# Side-chain changes in a minibinder against a Domibacillus HPr protein

The target was the HPr family phosphocarrier protein of Domibacillus sp. DTU_2020_1001157_1_SI_ALB_TIR_016.

Target sequence: MVEKKVIVQLQNGLQARGAAHFVQKASNFESNITIVLKQRKFIAAKSIMGVMASAIKKGEEVMLVADGSNEQKSEAALEAFLLNQE

Starting binder: DHLEVDERLYVEFSKKSKEVEDDFYEMLQRFARELRRLLERGDKRAIYRLFRRLRRAIRRFARKVARKHPGLKFRVRRLRVKVPDVDEANQ

Computed backbone of the complex, before any changes:
Amino acid sequence: MVEKKVIVQLQNGLQARGAAHFVQKASNFESNITIVLKQRKFIAAKSIMGVMASAIKKGEEVMLVADGSNEQKSEAALEAFLLNQE
Amino acid sequence: DHLEVDERLYVEFSKKSKEVEDDFYEMLQRFARELRRLLERGDKRAIYRLFRRLRRAIRRFARKVARKHPGLKFRVRRLRVKVPDVDEANQ
């Protein structure tokens, strides 16, 4: 299991197209991937409606949790996405 | 009092169309704003009703794309919804 805190750098956060692309990338990994927000909110990274409903914005700190055979690769790829490095 | 949703919606476009894709994502975003309110309220039955409405909206969207953009195929490969019982998890 890999856990990493990330400050979101996406200009429009995780909404509309940005959310859809994040979810598509997460769905390409077999790992179970969760976004953890304050107050113990848990969002399935492979759920486009869940990610869109989260209203995660630029500057917000989230924790990526990846658990599975490719957990390190999935965390790194999704972190890079959230840091606007793709 | 806090629910989670774990749905899987797989969508394909046969070719890139920023206008059509953005229309679809904006439609999803409108449903997602309602979902956020329902999750905060903990109304599990309303969440399932919302996803039934979403399925119908996706079907209407697909018919619109077929009519207005006949060379562009839009498909939903799978839609699965799971809402864990948050009341049990909070015990």

All structures and outcomes described here were predicted by computation, and none was measured experimentally.

## p.Glu7Lys, p.Asp22Asn, p.Tyr25Phe and p.Phe31Pro

This mutant came out far behind the starting design in the prediction. In the binder's first strand, Glu7 had hydrogen-bonded to target Ser47 and the backbone of Ile48 and Met49, whereas Lys7 only grazed Ser47. In the first helix, Asn22 reduced a salt bridge with target Arg17 to a hydrogen bond, and Phe25 kept target Ala20 but lost Ala16 and Arg17. Pro31 may have distorted that helix. The binder shifted, and no single change could be blamed.

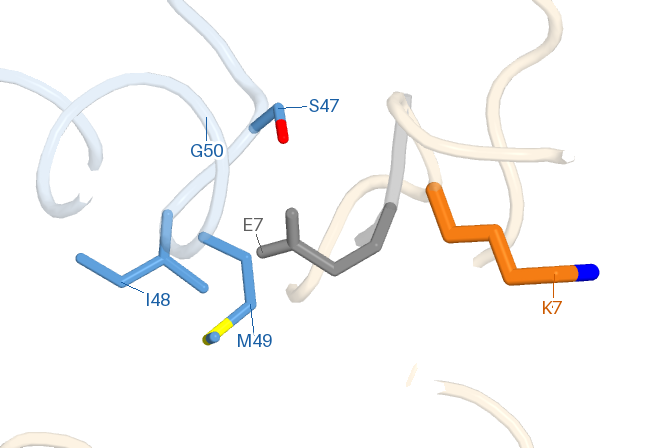
The p.Glu7Lys change near target Ser47 to Gly50, with the old side chain gray, the new one orange and target residues blue. In every panel, a dashed line is a polar contact in that particular model; the description keeps to bonds found in a majority of the models.

## p.Ala32His

Histidine at position 32 was far inferior by the score and yielded no reliable binding arrangement. Ala32, in the binder's first helix, had rested against target Met52 and Ala53, probably leaving too little room for a ring.

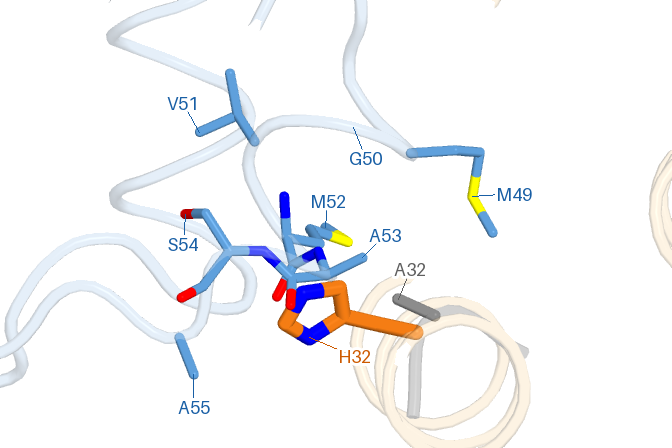
The p.Ala32His change, overlaid on the earlier pose, near target Met49 to Ala55.

## p.Tyr25Asn, p.Gln29Ile, p.Phe31Asn and p.Arg36Met

The resulting mutant was expected to be a much weaker binder and could not be placed with confidence. Asparagine lacked the ring with which Tyr25 had covered target Ala16, Arg17 and Ala20. Isoleucine and methionine could not reproduce the side-chain hydrogen bonding available to Gln29 and Arg36, both of which had bonded to the target backbone.

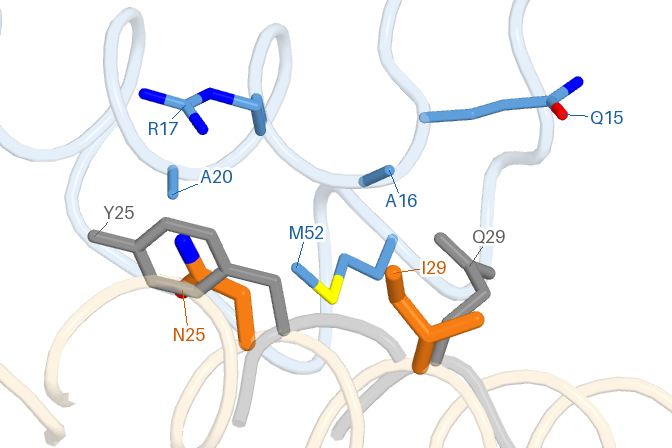
The p.Tyr25Asn and p.Gln29Ile changes near target Gln15, Ala16, Arg17, Ala20 and Met52.

## p.Glu7Asp, p.Glu26Arg, p.Leu35Phe and p.Arg36Lys

These changes left the mutant behind in the prediction, with a shifted pose. Asp7 kept the charge but made no persistent contact, suggesting that glutamate's reach mattered. Arg26 also lacked stable contacts. Phe35 preserved packing on target Met49 and Ala53, while Lys36 lost the backbone hydrogen bonds to target Ala53 and Ser54.

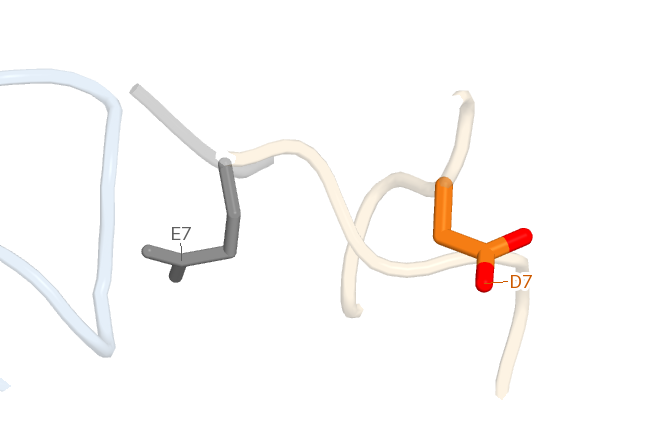
The p.Glu7Asp change, with the old binder overlaid on the new pose and no target residue near enough to draw.

## p.Glu4Val

Valine at position 4 was superior by the score, and this mutant became the best design so far. Both residues lay against target Phe42 from the binder's N-terminal loop, but nonpolar valine plausibly suited the aromatic ring better. Elsewhere, binder Val86 also met Phe42, Val5 formed a backbone hydrogen bond with target Ser47, and Glu21 paired with target Arg17.

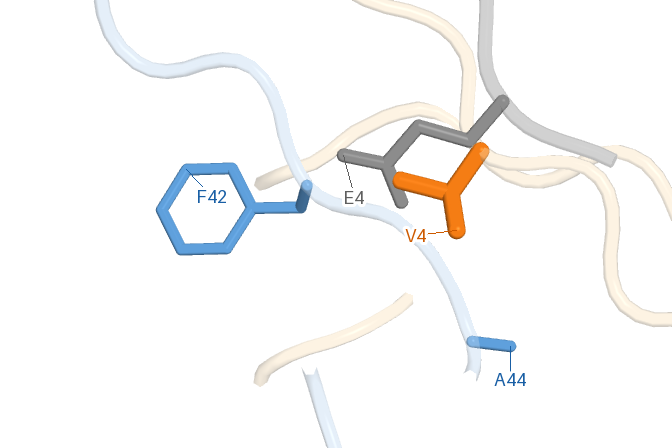
The p.Glu4Val change near target Phe42 and Ala44.

## p.Ala32Ile

With isoleucine at position 32, the mutant fell far behind the best design so far in the prediction, and its placement was uncertain. A hydrophobic replacement fared poorly too, so size was the likely problem against target Met52 and Ala53.

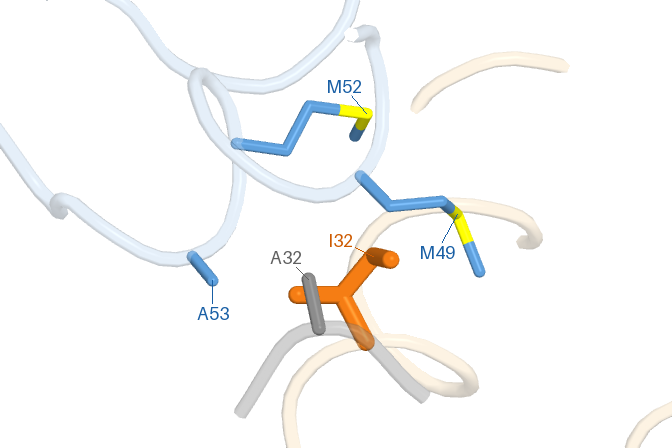
The p.Ala32Ile change near target Met49, Met52 and Ala53.

## p.His2Asn

Asparagine at position 2 left the score essentially unchanged and was not kept. In the N-terminal loop, His2 had only brushed target Gln39 and Arg40, and Asn2 brushed Arg40. A new contact between binder Asn90 and target Phe42 brought no evident benefit.

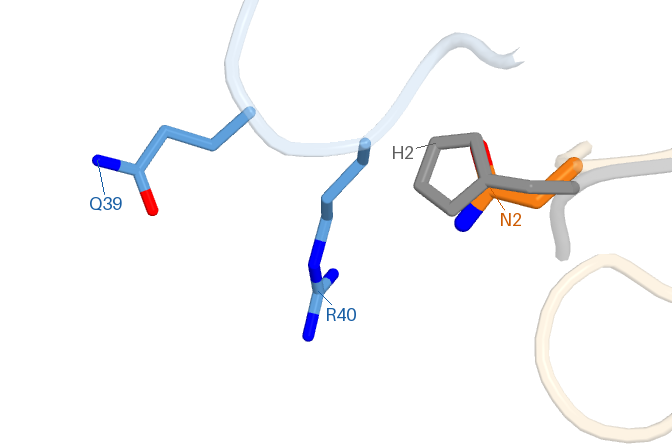
The p.His2Asn change near target Gln39 and Arg40.

## p.Arg33Lys

The Lys33 mutant came out about level in the prediction and was not retained. The change conserved the charge at a first-helix position where neither residue consistently touched the target.

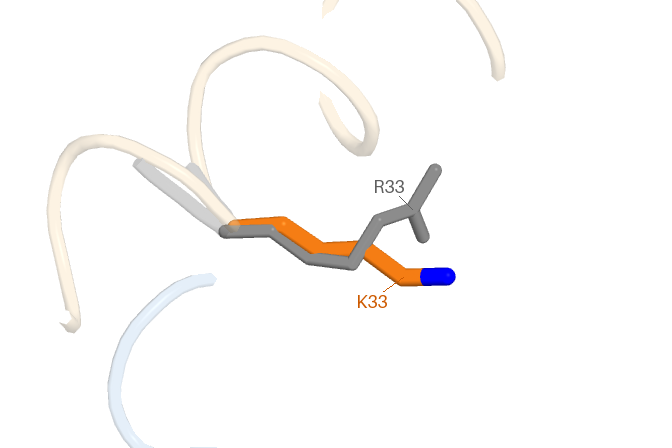
The p.Arg33Lys change, with no target residue near enough to draw.

## p.Val5Ile, p.Leu9Trp, p.Leu35Met and p.Arg36Gly

This combination was expected to be a weaker binder than the best design so far. Ile5 retained the backbone bond to target Ser47, and Trp9 still lay on target Ile48. However, Met35 lost target Met49, while Gly36 lost target Ala55 and scarcely reached Ala53. Thinner packing along the helix may have been responsible.

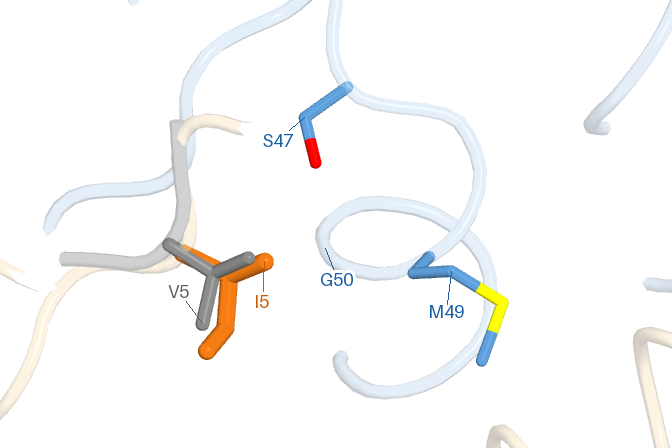
The p.Val5Ile change near target Ser47, Met49 and Gly50.

## p.Lys18Glu

Glutamate at position 18 made little difference to the score and was set aside. It removed a positive charge in the first helix close to target Arg17, but made only marginal contact itself. Binder Glu21 also lost its salt bridge to Arg17, perhaps offsetting any gain.

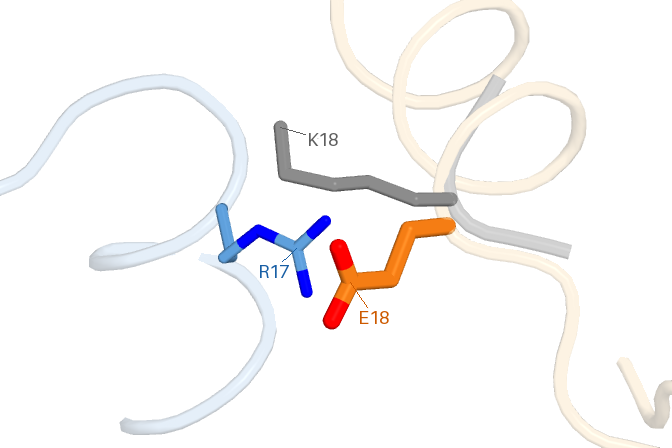
The p.Lys18Glu change near target Arg17.

## p.Arg8Leu, p.Phe31Trp, p.Ala32Gln and p.Arg36Asp

The prediction put this mutant far behind, without a dependable pose. The changes removed Arg8, which had lain against target Lys46, and Arg36, which had covered target Ala53 and Ala55. Crowding by Gln32 would fit the earlier results at that position, although its effect was not isolated.

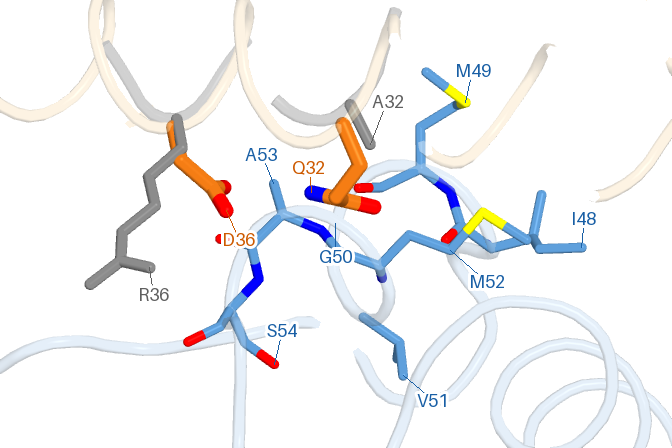
The p.Ala32Gln and p.Arg36Asp changes, overlaid on the earlier pose, near target Ile48 to Ser54.

## p.Asp22Trp, p.Leu28Ile, p.Gln29Glu and p.Leu35Ile

Together, these first-helix changes were far inferior by the score. Trp22 lay against target Arg17 but could not form the salt bridge. Ile28 lost target Ile48 and Met49, Ile35 lost target Ala53, and Glu29 gave up the backbone bonds to target Ala16 and Met52. Both polar and hydrophobic contacts had thus eroded.

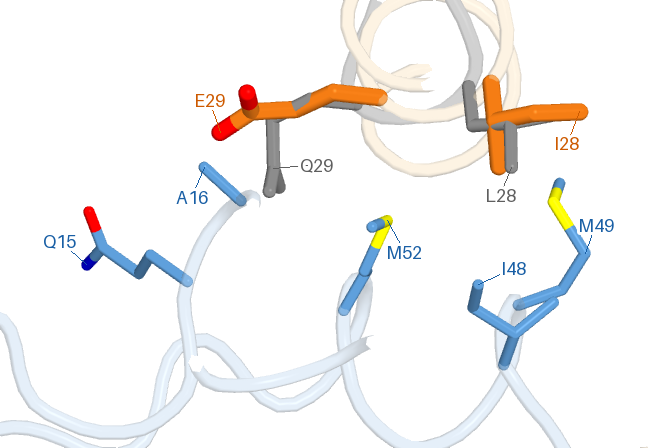
The p.Leu28Ile and p.Gln29Glu changes near target Gln15, Ala16, Ile48, Met49 and Met52.

## p.His2Asn, p.Tyr10Glu, p.Lys18Glu and p.Gln29Met

This mutant came out ahead in the prediction and became the best design so far, carrying all four changes forward with Val4. Met29 traded glutamine's backbone hydrogen bonds for packing across target Gln15, Ala16 and Met52, a surface that could suit a flexible nonpolar chain. Asn2 and Glu18 had each been neutral alone, and position 10, in the first strand, made no lasting contact before or after. Met29 was therefore a plausible contributor, but was never tested separately.

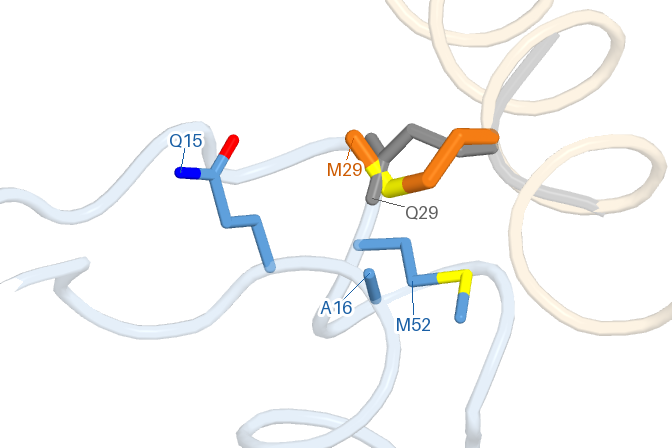
The p.Gln29Met change near target Gln15, Ala16 and Met52.

## p.Leu9Val

Valine at position 9 was expected to give a much weaker binder than the best design so far. The shorter strand residue still met target Ile48, so the local contacts did not explain the size of the loss. Farther away, binder Val86 left target Phe42, and binder Asp87 lost a salt bridge to target Arg40.

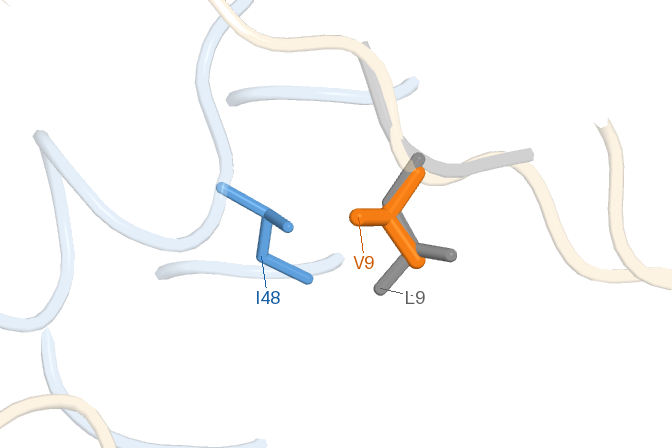
The p.Leu9Val change near target Ile48.

## p.Glu7Tyr

By the score, the Tyr7 mutant was greatly inferior. Tyrosine only skimmed target Ile48 and replaced none of glutamate's hydrogen bonds, probably because a bulky ring could not substitute for a carboxylate accepting bonds from backbone amides. The binder's contacts with target Phe42 and Arg40 were also lost.

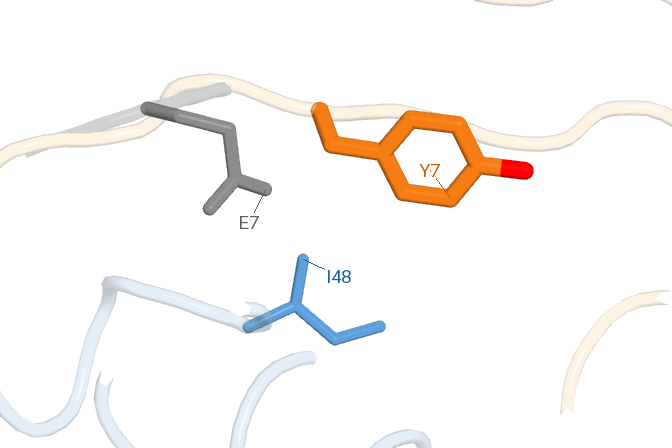
The p.Glu7Tyr change near target Ile48, with the old binder overlaid on the new pose.

## p.Tyr25Phe, p.Ala32Glu, p.Leu35Ala and p.Asp87Asn

These changes put the mutant far behind in the prediction, and no credible pose emerged. Position 32 was again enlarged, Ala35 offered less surface to target Met49 and Ala53, and Asn87, in the third helix, lacked the charge that had paired with target Arg40. The cost of removing the Tyr25 hydroxyl could not be separated from these effects.

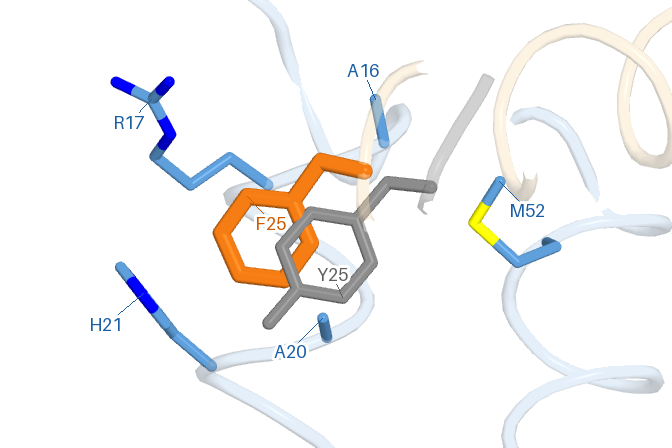
The p.Tyr25Phe change near target Ala16, Arg17, Ala20, His21 and Met52.

## p.Glu7His, p.Glu18Thr, p.Leu28Ile and p.Met29Ala

Much weaker binding was expected of this mutant. His7 hydrogen-bonded to target Ser47 but not to the backbone of Ile48 and Met49. Ala29 lost target Gln15 and Ala16 and hardly reached Met52. Thr18 gave up only a marginal contact, and this time Ile28 kept leucine's partners, so positions 7 and 29 were the likelier causes.

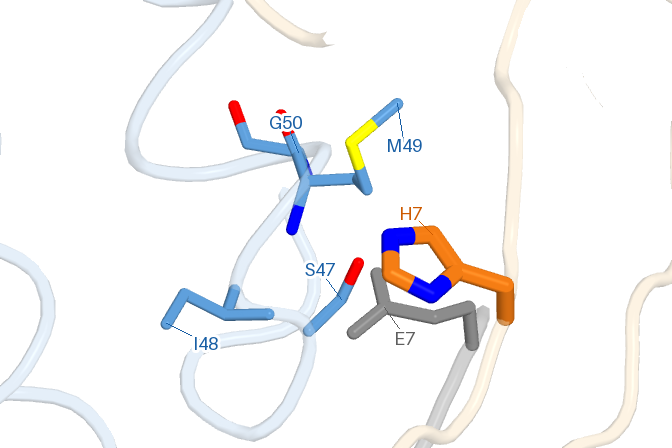
The p.Glu7His change near target Ser47 to Gly50.

## p.Phe31Tyr

Tyrosine at position 31 was comparable to the best design so far by the score and was not adopted. Both rings, in the binder's first helix, made only glancing contact with target Met49, so the added hydroxyl probably had little to gain or disturb.

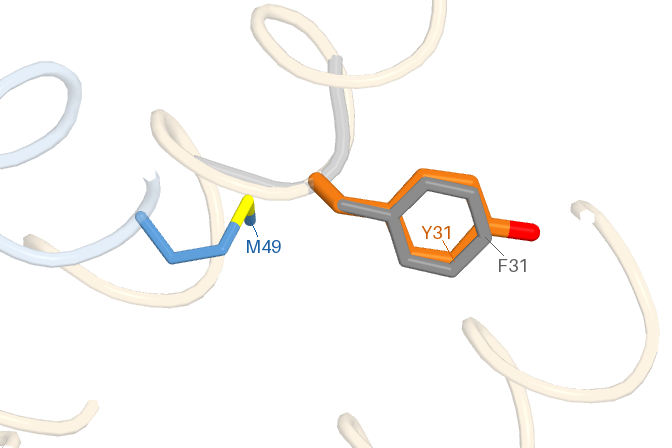
The p.Phe31Tyr change near target Met49.

## p.Glu7His, p.Tyr25Val, p.Leu28Ile and p.Ala32Tyr

The mutant was far inferior by the score, and its position on the target was unresolved. It lacked both the Glu7 carboxylate and the Tyr25 ring, and placed a large side chain where Ala32 had fitted against target Met52 and Ala53. Any of these could have contributed.

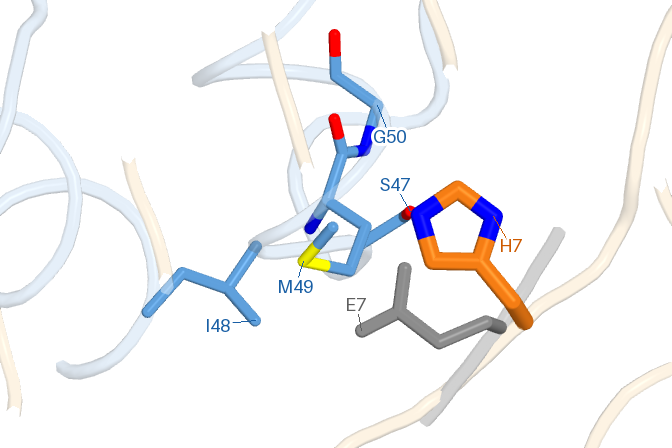
The p.Glu7His change, overlaid on the earlier pose, near target Ser47 to Gly50.

## Final design and the target's preferences

The best design overall carried p.His2Asn, p.Glu4Val, p.Tyr10Glu, p.Lys18Glu and p.Gln29Met. It came out far ahead of the starting design in the prediction, with a confidently modelled interface.

Final binder: DNLVVDERLEVEFSKKSEEVEDDFYEMLMRFARELRRLLERGDKRAIYRLFRRLRRAIRRFARKVARKHPGLKFRVRRLRVKVPDVDEANQ

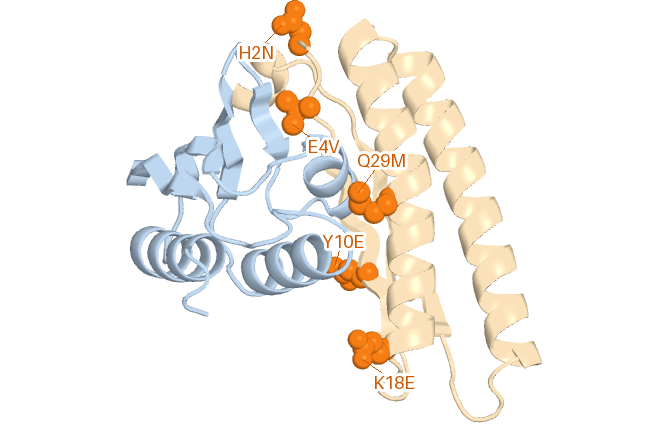
The whole final complex, with the target pale blue, the binder pale orange and the side chains that differ from the start as orange spheres.

The predictions favored a close nonpolar fit over target Ile48, Met49, Met52 and Ala53, supplied by binder Leu9, Leu28, Ala32, Leu35, Phe51 and Leu54. They also favored Glu7, whose length and carboxylate suited target Ser47 and the adjoining backbone, and valine over glutamate against target Phe42. Met29, Tyr25, Arg36 and the salt bridges from Asp22 to target Arg17 and Asp87 to target Arg40 completed the preferred interface, although these positions were changed only in combinations. Positions 2, 18, 31 and 33 each tolerated the single replacement tested alone. The clearest things to avoid, by the predictions, were enlarging Ala32, replacing Glu7 and shortening Leu9.